The target was an antibiotic biosynthesis monooxygenase from Actinomycetes, possibly a single domain of it. Its site lay mainly on two helical stretches, one bearing an arginine and a tryptophan, the other rich in alanines.

Target sequence: MTVIYRVDKFVVPEQARDQFWTNVRWTHSVLRSQPGFLDDVLLEKQSGPGRFNIVTIVRWSSTDDLTAAGTAVEKAHHAAAFQPAEFFRSAGIEADLGNYIAAQP

Starting minibinder, 80 residues: LSKRKLRALLKILKVMLKYGFPPLLKRMVEAAEVFSEEELERYAERFENAKTEDEFFKVVNDFYMEGMEKLEEKKKEEQQ

None of these binders was made or assayed, so all structures and binding outcomes are predictions.

The first design changed aspartate 54 to glutamate in the binder's fourth helix, where the aspartate formed a salt bridge with target Arg32. Predicted binding showed a large gain over the start, and this became the working design. Glu54 held no steady contact. Binder Phe21 gained packing against target Trp26, while backbone hydrogen bonds to target Arg25 and Gln19 disappeared, as did binder Arg27's contact with target Ala80. The binder may have settled differently, but the contacts did not clearly explain the gain.

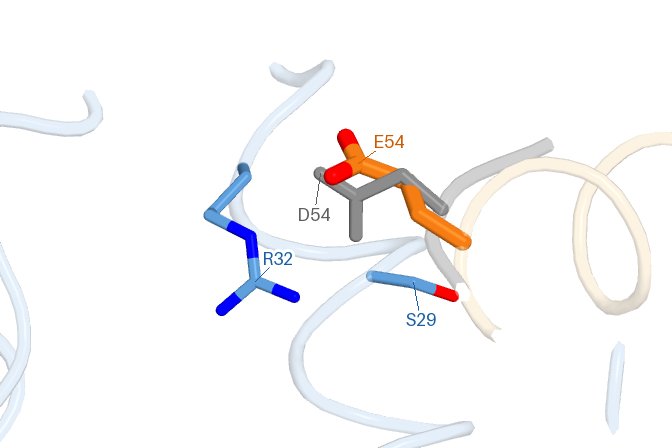
Aspartate 54 to glutamate, with the old side chain gray, the new one orange, and target Ser29 and Arg32 blue. In every panel, a dashed line is a polar contact in that particular model; a bond that most other predictions lack is treated as absent in the text.

Phenylalanine 21 to isoleucine altered the binder loop residue that now rested on target Trp26. The predicted call was far worse. Ile21 lay against target Thr22 instead, suggesting that a short, branched side chain could not reproduce the ring's fit against the tryptophan.

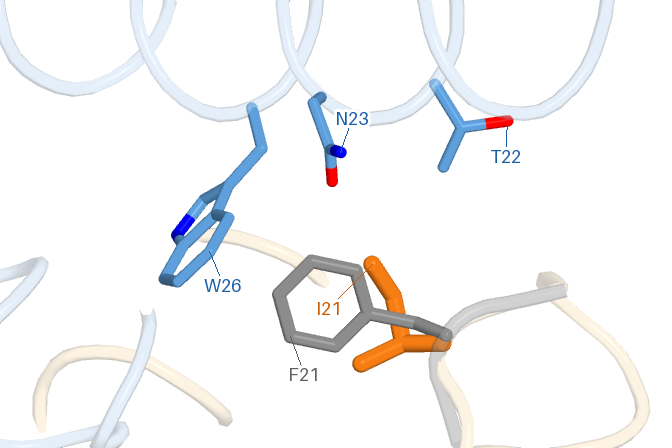
Phenylalanine 21 to isoleucine, near target Thr22, Asn23 and Trp26.

Glutamate 53 to aspartate shortened a fourth-helix residue that lay along target Arg25 and formed a salt bridge with it. For this replacement, modelled binding was much lower. Asp53 kept both interactions, so the contacts left the loss unexplained, although a shorter reach might have strained the pairing.

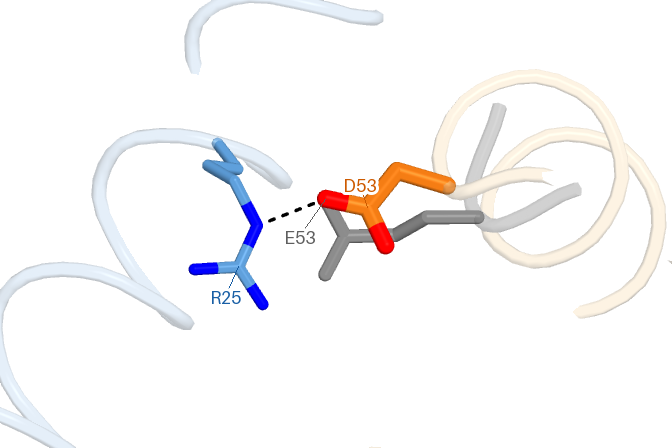
Glutamate 53 to aspartate, beside target Arg25.

Valine 60 to lysine changed a fourth-helix residue that only grazed target Trp26. Predicted binding went down sharply. Lys60 did pack against the tryptophan, but placing a charge in greasy surroundings probably cost more than the contact returned.

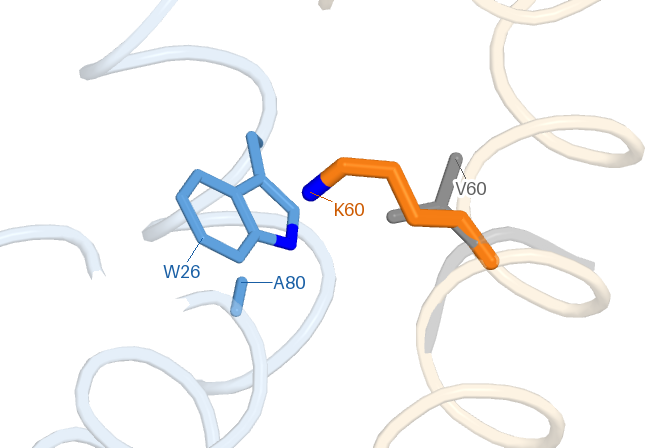
Valine 60 to lysine, with target Trp26 and Ala80.

The next design combined phenylalanine 21 to leucine with tyrosine 64 to asparagine. The phenylalanine had touched target Trp26, and the fourth-helix tyrosine had covered target Ala79 and Ala80. Benchmarked against the working design, the pair ranked lower for predicted binding. Leu21 met target Thr22 and Trp26, and Asn64 still reached both alanines. Smaller side chains may have covered these surfaces less fully, though neither replacement could be blamed alone.

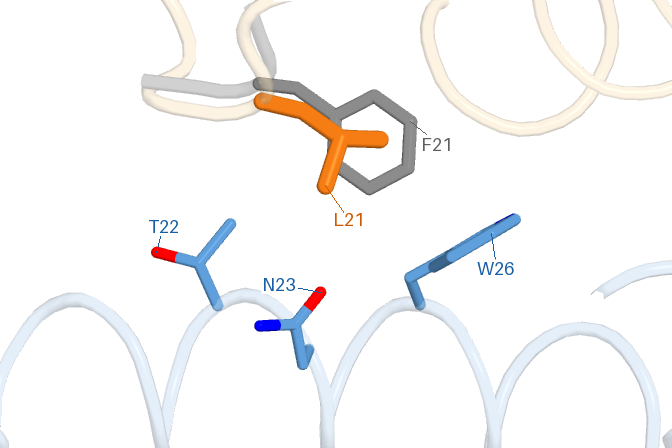
Phenylalanine 21 to leucine, near target Thr22, Asn23 and Trp26.

Methionine 65 to histidine replaced a fourth-helix side chain that leaned on target Lys75 and Ala79. When binding was computed, the result was a loss relative to the working design. His65 only brushed those residues, perhaps because a rigid, polar ring fitted their nonpolar surfaces poorly.

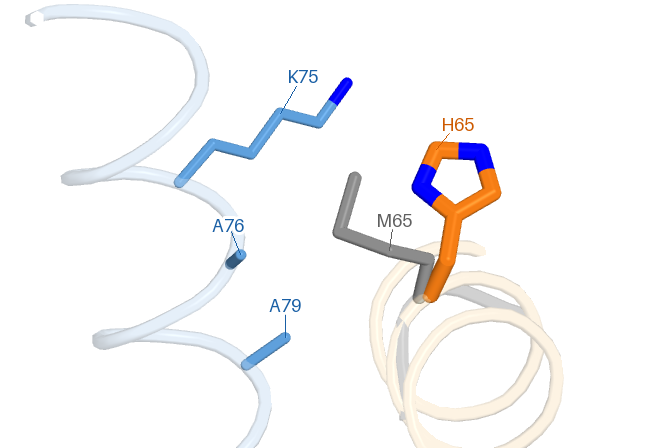
Methionine 65 to histidine, with target Lys75, Ala76 and Ala79.

Glutamate 53 to leucine came together with methionine 68 to glutamine, both in the fourth helix. The glutamate had paired with target Arg25, and the methionine had contacted target His78 and Ala79. The call on modelled binding was much worse. Leu53 still touched the arginine but could form no salt bridge, and Gln68 kept only the alanine contact. Either loss, or both, could have been responsible.

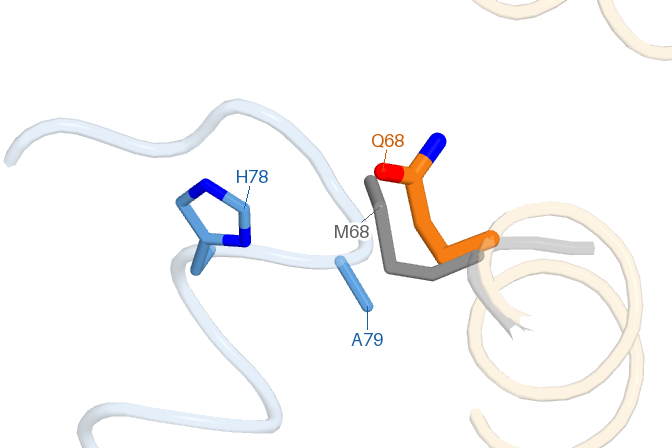
Methionine 68 to glutamine, beside target His78 and Ala79.

Leucine 24 to aspartate changed a binder loop residue that sat against Ala81, in a target loop. For this design, predicted binding was higher, and it became the working design. Asp24 kept the same contact and added none, so the reason was unclear. An effect on the shape of the binder's loop was one possibility.

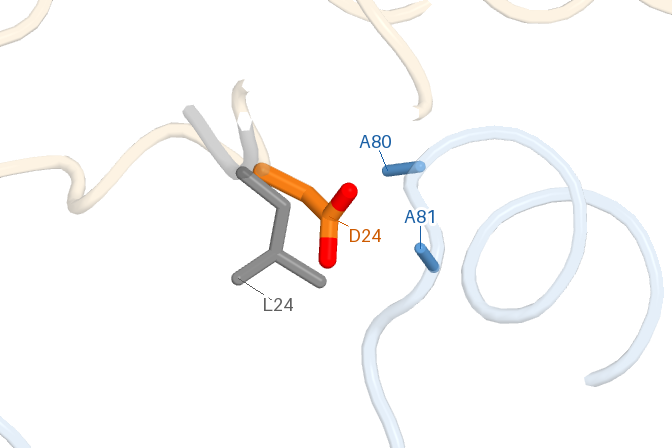
Leucine 24 to aspartate, near target Ala80 and Ala81.

Methionine 65 to isoleucine returned to the side chain lying against target Lys75 and Ala79. Computed binding stayed about where it was, and the methionine was retained. Ile65 touched target Ala76 instead, while target Lys75 gained packing from binder Met68 and a salt bridge with binder Glu69. These contacts seemed to offset those lost.

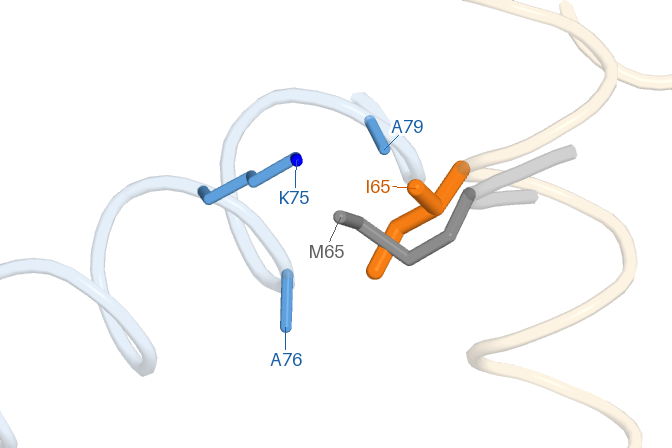
Methionine 65 to isoleucine, with target Lys75, Ala76 and Ala79.

Arginine 27 to methionine altered the binder's second helix, where the arginine hydrogen-bonded to the backbone of target His78 and Ala79 and touched target Ala81. Set against the working design, it ranked lower for expected binding. Met27 kept the Ala81 contact without the hydrogen bonds, and binder Met68 gained contact with target Lys75. Carbonyls at the end of a helix often lack partners, which probably made arginine a good match here.

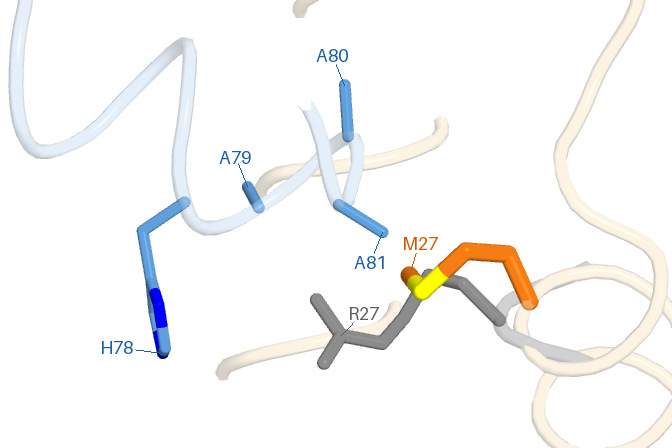
Arginine 27 to methionine, with target His78, Ala79, Ala80 and Ala81.

Asparagine 61 to leucine replaced a fourth-helix residue that hydrogen-bonded to target Trp26. The predicted result was rough parity with the working design, which kept its asparagine. Leu61 nestled against target Trp26, Val30 and Ala76, and the tryptophan gained a backbone hydrogen bond with binder Phe57 and packing from binder Val60. The new interactions apparently made up for the old bond.

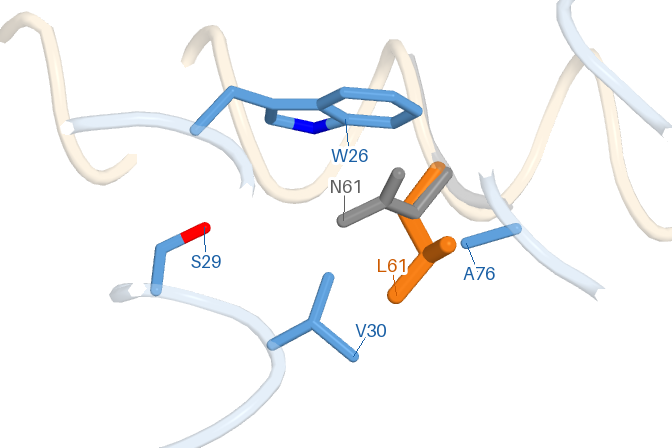
Asparagine 61 to leucine, among target Trp26, Ser29, Val30 and Ala76.

Aspartate 24 to methionine revisited the loop position touching target Ala81. The computed call was no real difference, and the aspartate stayed. Met24 reached both target Ala80 and Ala81. Since an uncharged residue did about as well, negative charge did not appear essential here.

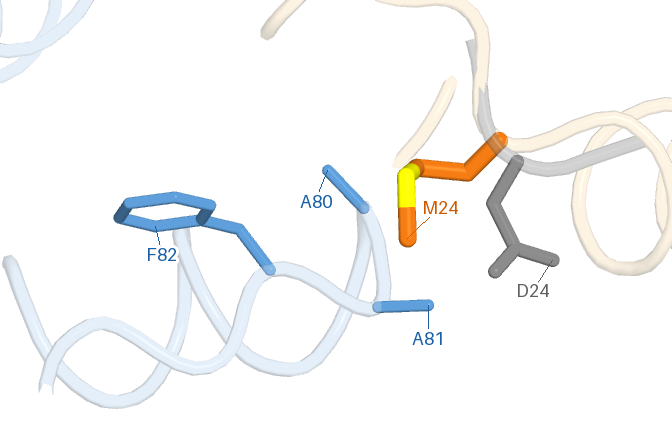
Aspartate 24 to methionine, near target Ala80, Ala81 and Phe82.

Phenylalanine 21 to tyrosine was paired with valine 60 to tryptophan. The phenylalanine had rested on target Trp26, which the valine scarcely reached. For this pair, predicted binding was far lower. The binder could not be placed reliably, so its new contacts were unknown. Two enlarged side chains may have crowded the target's tryptophan, but their effects could not be separated.

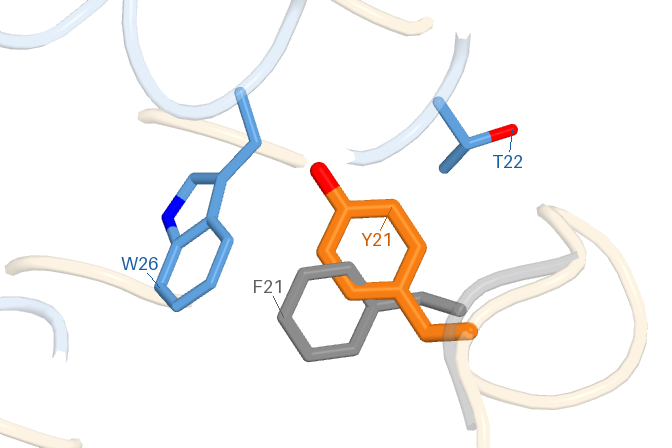
Phenylalanine 21 to tyrosine, overlaid on the earlier design's pose, with target Thr22 and Trp26.

Proline 22 to lysine accompanied tyrosine 64 to phenylalanine. The loop proline had skimmed target Gln19, and the tyrosine had covered target Ala79 and Ala80. Modelled binding went up, and both replacements entered the working design. Lys22 packed against the glutamine, Phe64 kept both alanines, and binder Arg27 regained target Ala80. A freer loop or a less polar ring could have helped, but neither change was tried alone.

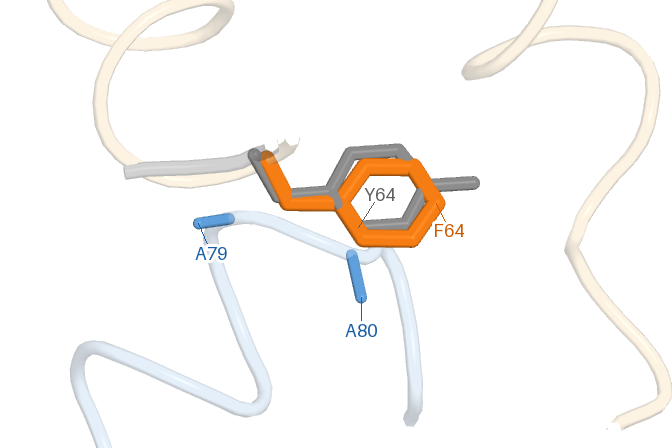
Tyrosine 64 to phenylalanine, beside target Ala79 and Ala80.

Methionine 68 to phenylalanine changed the fourth-helix residue lying on target His78 and Ala79. Compared with the working design, it ranked about equally for predicted binding and was not adopted. Phe68 touched the same two residues, suggesting that either large nonpolar side chain could cover them.

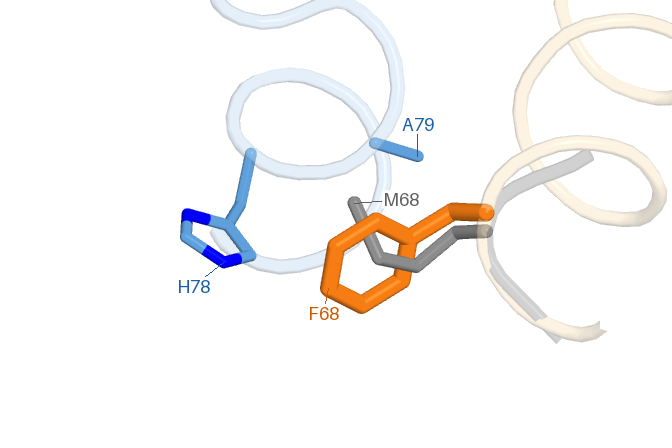
Methionine 68 to phenylalanine, beside target His78 and Ala79.

Lysine 22 to serine shortened the loop side chain that met target Gln19. Computed binding came out roughly level with the working design, so the lysine remained. Ser22 hardly reached the glutamine, which implied that this contact contributed little.

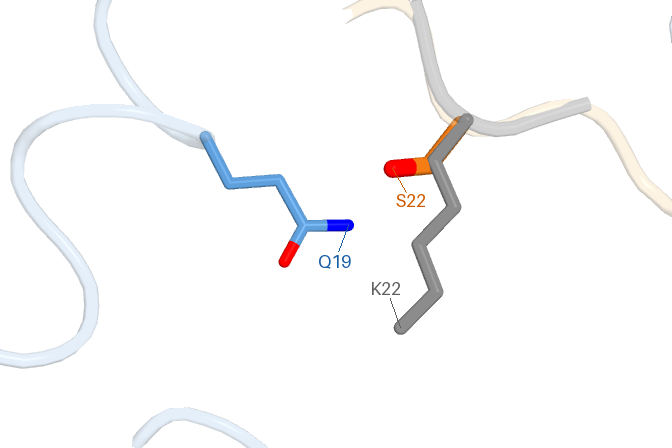
Lysine 22 to serine, near target Gln19.

Lysine 22 to leucine replaced the same partner of target Gln19 with a nonpolar one. The predicted call was essentially no difference, and the lysine again stayed. Leu22 lay against the glutamine, and binder Phe21 added a contact with target Thr22. The position seemed to tolerate charged, polar and greasy side chains alike.

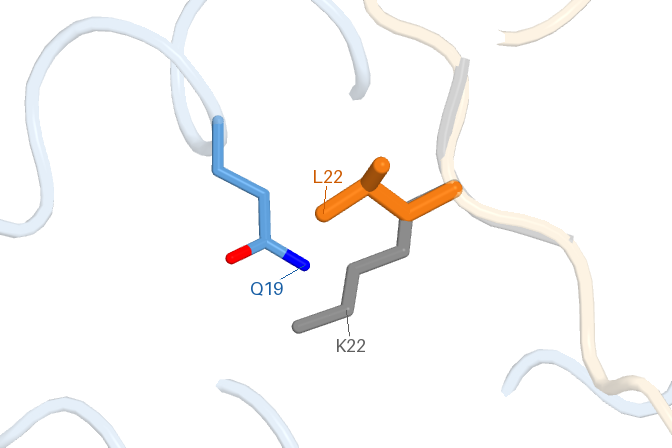
Lysine 22 to leucine, near target Gln19.

The best design overall carried aspartate 54 to glutamate, leucine 24 to aspartate, proline 22 to lysine and tyrosine 64 to phenylalanine. It ranked far above the start for predicted binding, and its interface was modelled with confidence.

Final sequence: LSKRKLRALLKILKVMLKYGFKPDLKRMVEAAEVFSEEELERYAERFENAKTEEEFFKVVNDFFMEGMEKLEEKKKEEQQ

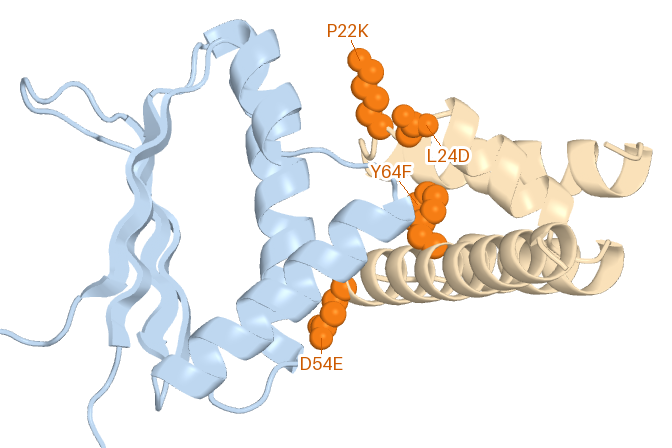
The final complex, with the target pale blue, the binder pale orange, and side chains that differ from the start as orange spheres.

On the target's tryptophan-bearing helix, the predictions favored a binder with phenylalanine at 21 against target Trp26 and glutamate at 53 against target Arg25. Binder Phe57, never varied, covered both residues and target Ser29, while binder position 61 accepted asparagine or leucine. Glutamate was strongly preferred to aspartate at binder position 54, despite making no steady contact.

Along the target's alanine-rich stretch, they favored binder Arg27 for backbone hydrogen bonds, backed by nonpolar side chains: phenylalanine at 64, methionine or isoleucine at 65, and methionine or phenylalanine at 68. The binder's loop allowed lysine, serine or leucine at 22, and aspartate or methionine in preference to leucine at 24. The predictions argued against isoleucine at 21, methionine at 27, aspartate at 53, lysine at 60 and histidine at 65, and against enlarging 21 and 60 together beside the target's tryptophan.